The starting design was a 63-residue minibinder modelled against the cell division protein ZapB from Bacteroidota. All structures and binding effects described here were computed, and none was measured.

Target sequence: MSSISELADLLTDRVLLLKEKIDKLEQENDKLRREVLQMEQAELRAKEETAEVKGENEALKVANRILGSKDHKKETKLKINSLIREIDACIVQLSK

Starting binder sequence: SDEYRAFVERFAQAARIVIASYRPILADDLRDGESERDLSEDRRNIAKGKSQEAIAERYLAAL

Here is the predicted structure of the unmutated complex.
């Protein structure tokens, strides 16, 4: 009789400890999920910044190749002016 | 769509090339003593490239 009651108390104590561990693990899981989301958002922002800087770098590289023939400045202006007109045509297409 | 984004990105890049290419041309024209009419045209074309880039960036931001 008292031996059975002592065993029941021990089992109750162990169940309560397991519940506390489960609750702690659930809290840690929720925290980790929030941290993953924050890291994913930070990664996306970093990728966008990298793409923007890469675009600027590529533009400078093309400009340097164009300027490598500075003795033909008039011809270079004509090519760039043609590019300006093409970009304007693209803008017209986008505004429809 | 991915095709629309790619199209807008290409025209943004072309505008960046216009700006990057014309700035040194303006500097050369200033050094060479070109006419004020030619210098004003260079400045106008650079401003045009900057406007084109700004338009492209607005379309990209709306995606």
């Amino acid at each position: 009789m008292s031996s059975i009651s002592e065993l029941a108390d021990l089992l109750t104590d162990r169940v309560l400890l397991l519940k506390e561990k489960i609750d702690k693990l659930e809290q840690e899981n929720d925290k980790l999920r929030r941290e993953v989301l924050q890291m994913e958002q930070a990664e996306l922002r970093a990728k966008e910044e990298t793409a923007e800087v890469k675009g600027e770098n590529e533009a400078l590289k093309v400009a340097n190749r164009i300027l490598g023939s500075k003795d033909h400045k008039k011809e270079t202006k004509l090519k760039i002016n043609s590019l300006i007109r093409e970009i304007d045509a693209c803008i017209v297409q986008l505004s429809k | 769509s991915d095709e629309y984004r790619a199209f807008v990105e290409r025209f943004a890049q072309a505008a960046r090339i216009v700006i990057a290419s014309y700035r040194p041309i303006l500097a050369d024209d200033l050094r060479d003593g070109e006419s004020e009419r030619d210098l004003s045209e260079d400045r106008r074309n650079i401003a045009k490239g900057k406007s084109q880039e700004a338009i492209a960036e607005r379309y990209l931001a709306a995606l």

The binder lay against helical stretches of the target. Its first helix placed Y4, F7, V8, F11, A14 and V18 along a hydrophobic strip running from target I80 to L94, while I17 reached target A59 and V62. Its second helix met the same strip through N45, K48, Q52, I55 and Y59. Binder D29, D32 and D42 formed salt bridges with a basic patch made up of target K73 and K77. Each mutant was compared with the template, the best design up to that point.

Binder I17, which packed against target A59 and V62, was mutated first, as I17->Y. Predicted binding was essentially unchanged. The tyrosine touched target L83 instead, and binder I25 gained target T76, while binder Q13 lost its hydrogen bond and P24 its packing. These shifts may have offset one another.

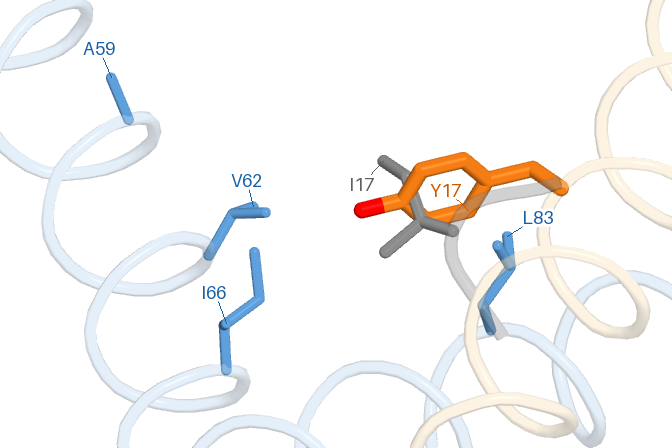
I17->Y, with the old side chain in gray, the new one in orange, and target A59, V62, I66 and L83 in blue. The close-ups each come from a single predicted structure, whose polar contacts are dashed; a bond that most other predictions lack is treated as absent in the text.

Q52->H replaced a second-helix glutamine that hydrogen-bonded to target D88 and the I84 backbone and packed against I87 and I91. Neither gain nor loss was predicted. Histidine gave up the backbone bond but kept the rest, which apparently sufficed.

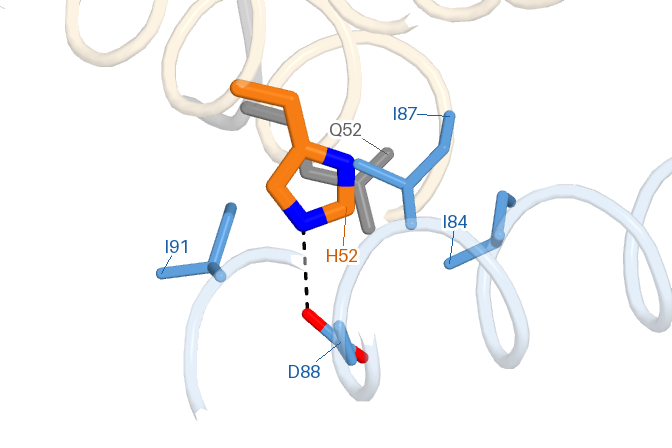
Q52->H among target I84, I87, D88 and I91.

In the first helix, A14->S added a hydroxyl to an alanine resting on target I87. The result was a large predicted loss. The mutant could not be placed reliably, so its contacts were unknown, but burying a polar group against the hydrophobic strip was probably costly.

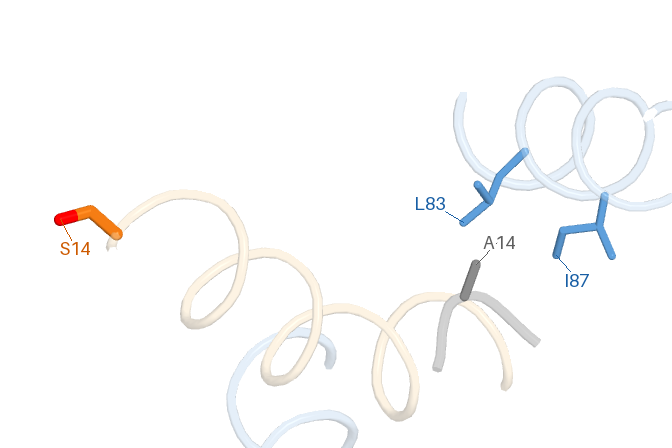
A14->S laid onto the template's pose, beside target L83 and I87.

Q52->S shortened the binder side chain that spanned target I84, I87, D88 and I91. A large predicted loss followed, and no dependable bound arrangement emerged. Serine was probably too short to reach D88 while covering the isoleucines.

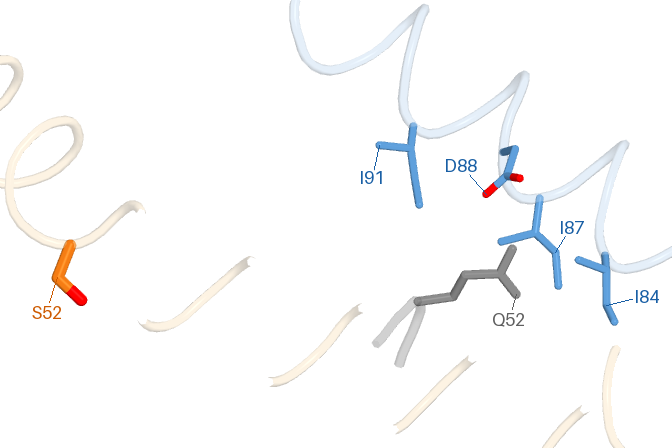
Q52->S laid onto the template's pose, with target I84, I87, D88 and I91.

Q52->R put a long, positive side chain in place of the same glutamine, beside target D88. This mutant showed a large predicted loss, and its position on the target was uncertain. Despite its complementary charge, arginine may not have fitted a site that accommodated the medium-sized glutamine and histidine.

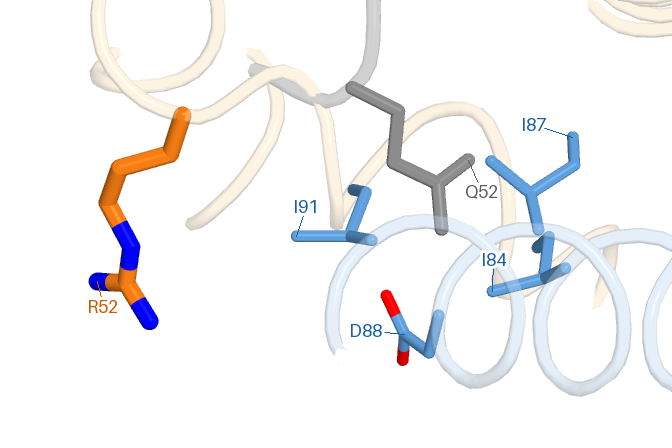
Q52->R laid onto the template's pose, with target I84, I87, D88 and I91.

Near the end of the second helix, Y59->W enlarged a ring that lay against target L94. The mutation was predicted to be neutral. Tryptophan reached target I91 as well, but binder V8 lost L94, suggesting that packing was merely redistributed.

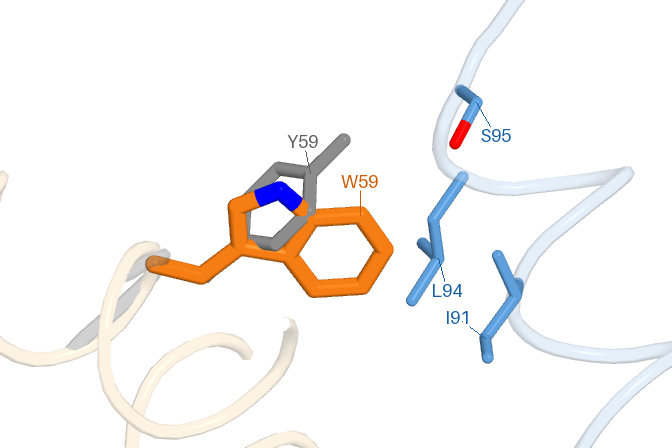
Y59->W near target I91, L94 and S95, with the old binder laid onto the new pose.

E57->K reversed the charge of a second-helix residue that had no consistent target contact. It produced a large predicted gain and became the template. The lysine formed a salt bridge with target E52, the likely source of the improvement. Binder R16 also settled against target G55, while binder E53 now lay near the like-charged target E52.

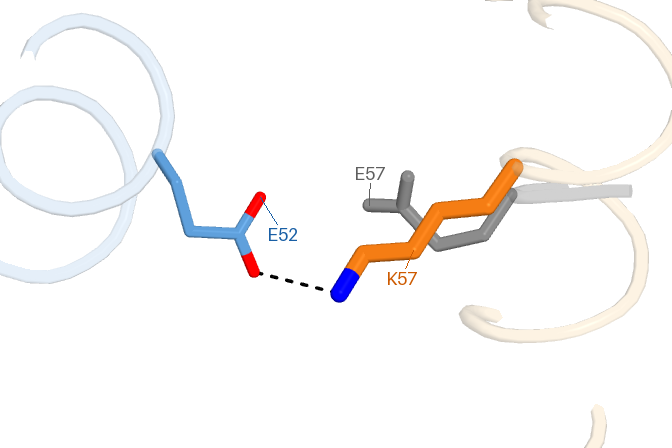
E57->K beside target E52.

F11->I removed a first-helix ring that contacted target I87, C90, I91 and L94. Predicted binding stayed level, and the template kept F11. Isoleucine retained all of these partners but I87, and binder A14 lost a contact with target L83. A smaller hydrophobic residue seemed adequate here.

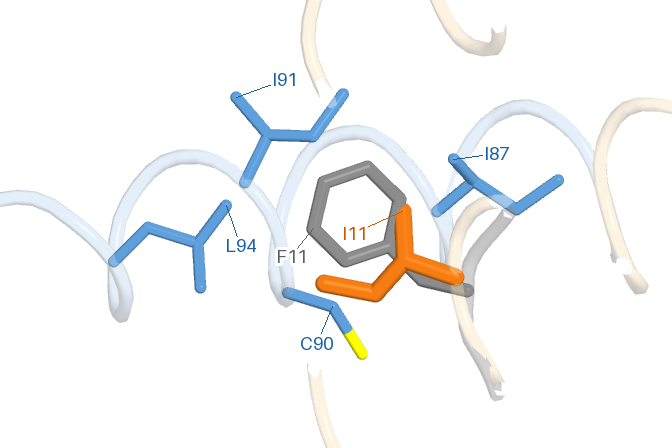
F11->I against target I87, C90, I91 and L94.

E53->L replaced the second-helix glutamate lying close to the acidic target residues E52 and E56. A gain was predicted, and the mutation was carried forward. Leucine only grazed E52, so relief of charge repulsion was a likelier cause than new packing. Binder D28 also acquired a salt bridge with target K73.

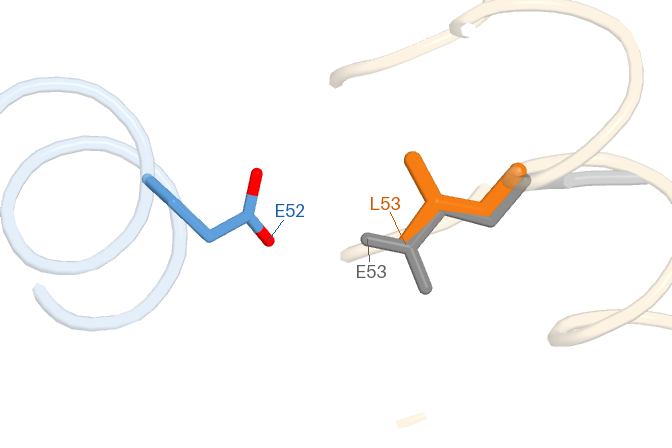
E53->L beside target E52.

Binder R31, late in the first helix and without a persistent target contact, was mutated as R31->Y. The predicted loss was large. No reliable complex was obtained, and the template's contacts did not explain the result.

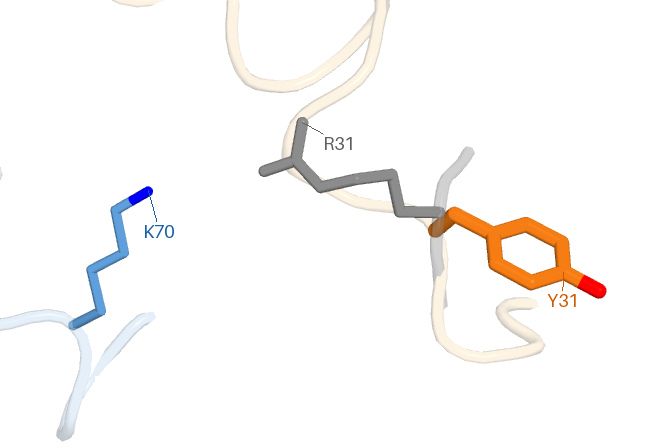
R31->Y laid onto the template's pose, near target K70.

I17->M put a flexible, unbranched side chain where isoleucine touched target A59, V62 and L83 in this template. The prediction showed no appreciable change. Methionine moved to target E58, and binder R16 and A20 found new partners, but binder F11 lost target C90 and Q13 its hydrogen bond. As with tyrosine, the exchange appeared roughly even.

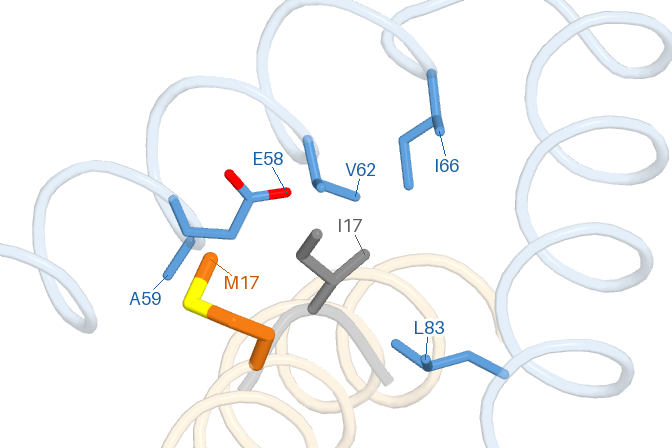
I17->M with target E58, A59, V62, I66 and L83.

D42->A removed the second-helix carboxylate that paired with target K77. Predicted binding held steady, and the template was retained. That salt bridge disappeared, as did the one between binder D28 and target K73. Binder D29 and D32 may have served the basic patch well enough alone.

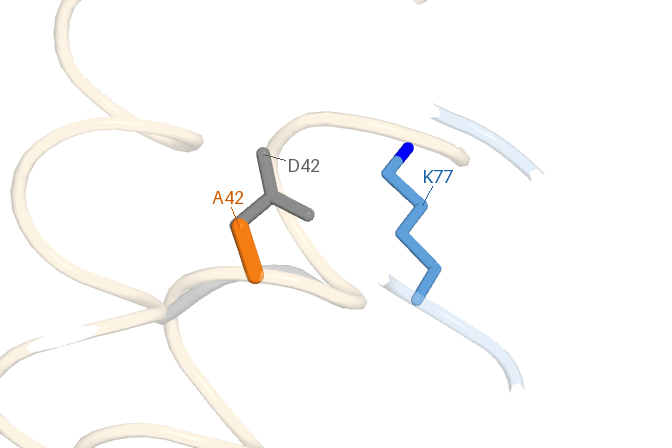
D42->A beside target K77.

K57->E restored the original glutamate in place of the lysine bridging to target E52, now with L53 present. The reversion gave a predicted loss. Glutamate sat close to E52, so attraction had presumably become repulsion, supporting the importance of charge at this position.

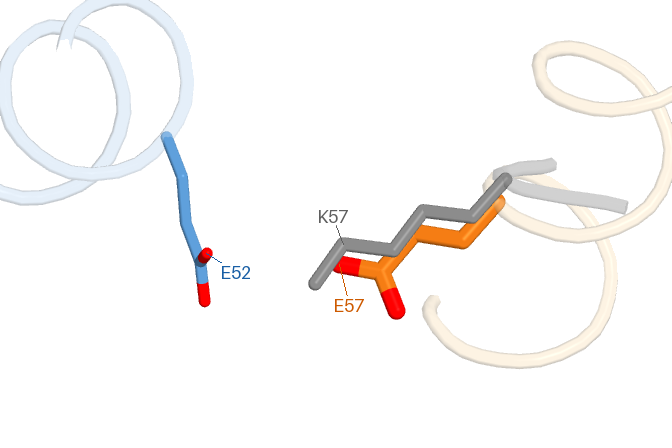
K57->E beside target E52.

F11->I was tested again, now in the template carrying L53, where the phenylalanine still touched target I87, C90, I91 and L94. This time it yielded a predicted gain and joined the template. Isoleucine again kept C90, I91 and L94, and no contact was lost elsewhere. Its own contacts did not explain the different outcome, so the benefit may have depended on the surrounding sequence.

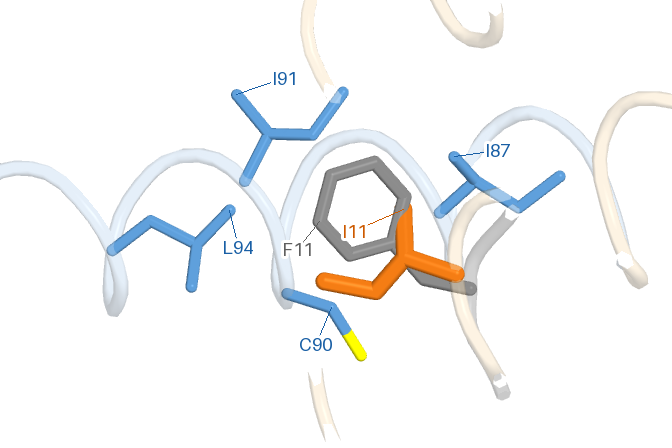
F11->I with target I87, C90, I91 and L94.

A20->Y introduced a large ring at a first-helix alanine seated against target A59 and L60. A loss was predicted. Tyrosine kept both contacts and added packing and a hydrogen bond with target E56, so the contacts alone did not account for it. The ring may have been awkward to accommodate where the helices approached closely.

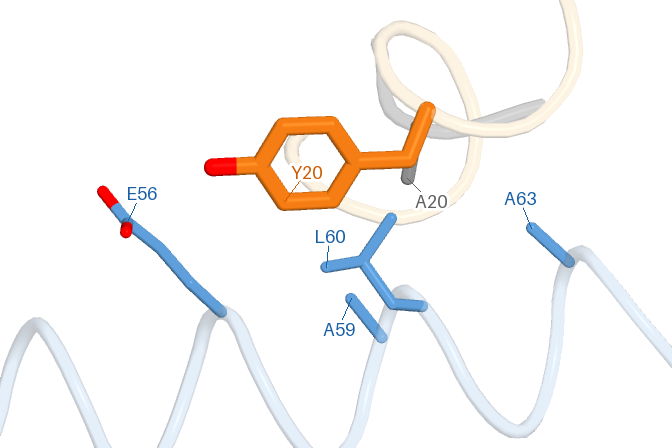
A20->Y with target E56, A59, L60 and A63.

The neighbouring binder residue, which touched target I80, was enlarged by S21->W. The outcome was a predicted loss. Tryptophan reached target A63, I66, L67 and T76 as well as I80, but binder I11 lost target I91 and binder I25 lost target L67. Its bulk probably disturbed the fit elsewhere along the helix.

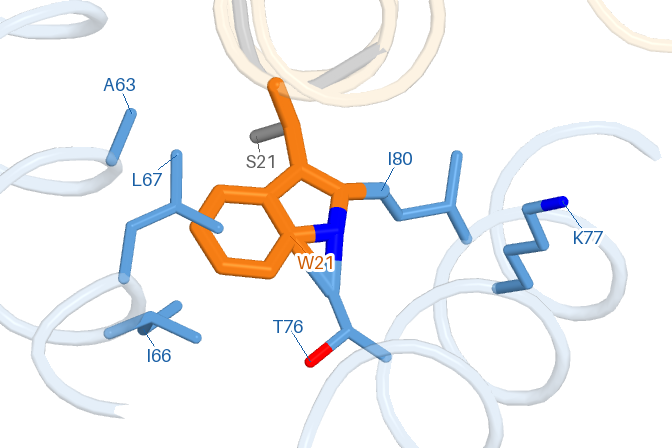
S21->W among target A63, I66, L67, T76, K77 and I80.

Q13->Y replaced a first-helix glutamine that lay against target G55 and hydrogen-bonded to its backbone. This mutation brought a predicted loss. Tyrosine merely brushed target V62, apparently a poor substitute for the hydrogen bond and close packing together.

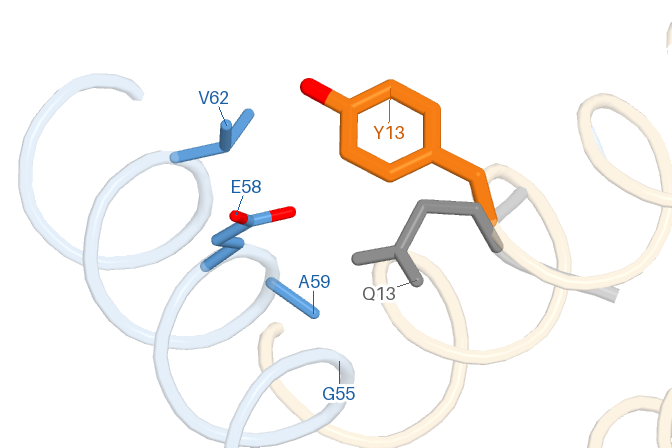
Q13->Y with target G55, E58, A59 and V62.

A20->D placed a negative charge at the binder alanine facing target A59 and L60. It led to a predicted loss. Aspartate made no lasting contact, and although binder I25 gained target T76, binder Q13 let go of target G55 and binder R16 lost its salt bridge with target E52. A carboxylate probably suited neither the nonpolar patch nor its acidic surroundings.

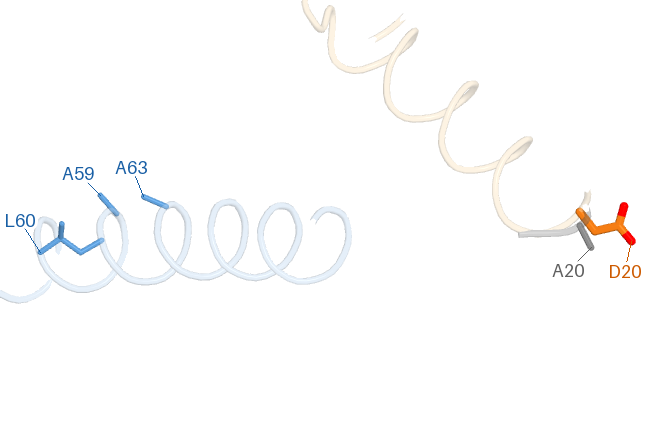
A20->D with target A59, L60 and A63.

The best design overall was F11->I/E53->L/E57->K, which showed a large predicted gain over the start and a confidently modelled interface.

Final binder sequence: SDEYRAFVERIAQAARIVIASYRPILADDLRDGESERDLSEDRRNIAKGKSQLAIAKRYLAAL

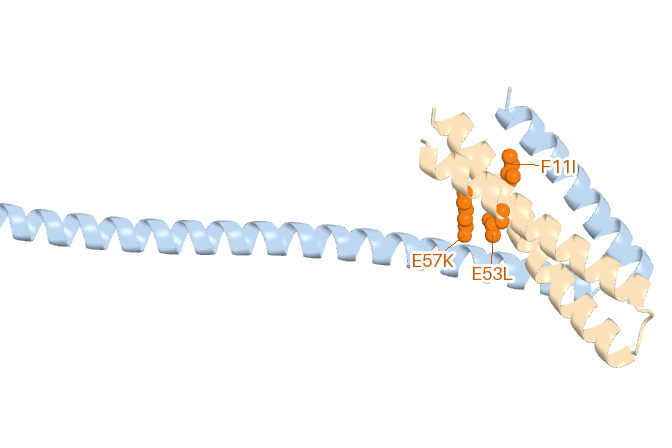
The whole final complex, with the target in pale blue, the binder in pale orange and the side chains that differ from the start as orange spheres.

Taken together, the predictions favored a binder that covered the target's I80 to L94 strip with hydrophobic side chains, at binder positions 4, 7, 8, 11, 14, 18, 55 and 59. Isoleucine matched or surpassed phenylalanine at 11, alanine was strongly preferred to serine at 14, and either tyrosine or tryptophan served at 59. Binder position 52 called for a medium-sized polar residue, glutamine or histidine, able to bond to target D88 while packing against I87 and I91. Near target E52 and E56, the predictions favored lysine at binder position 57 and an uncharged leucine at 53. Binder aspartates faced target K73 and K77, although D42 was dispensable.

In the binder's first helix, the predictions also favored keeping Q13, the small A20 and S21, and, for unclear reasons, R31, whereas position 17 tolerated other largely nonpolar residues. The changes to avoid were acidic residues at binder positions 20, 53 and 57, bulky rings at 13, 20 and 21, added polarity at 14, and a very short or a long, charged side chain at 52.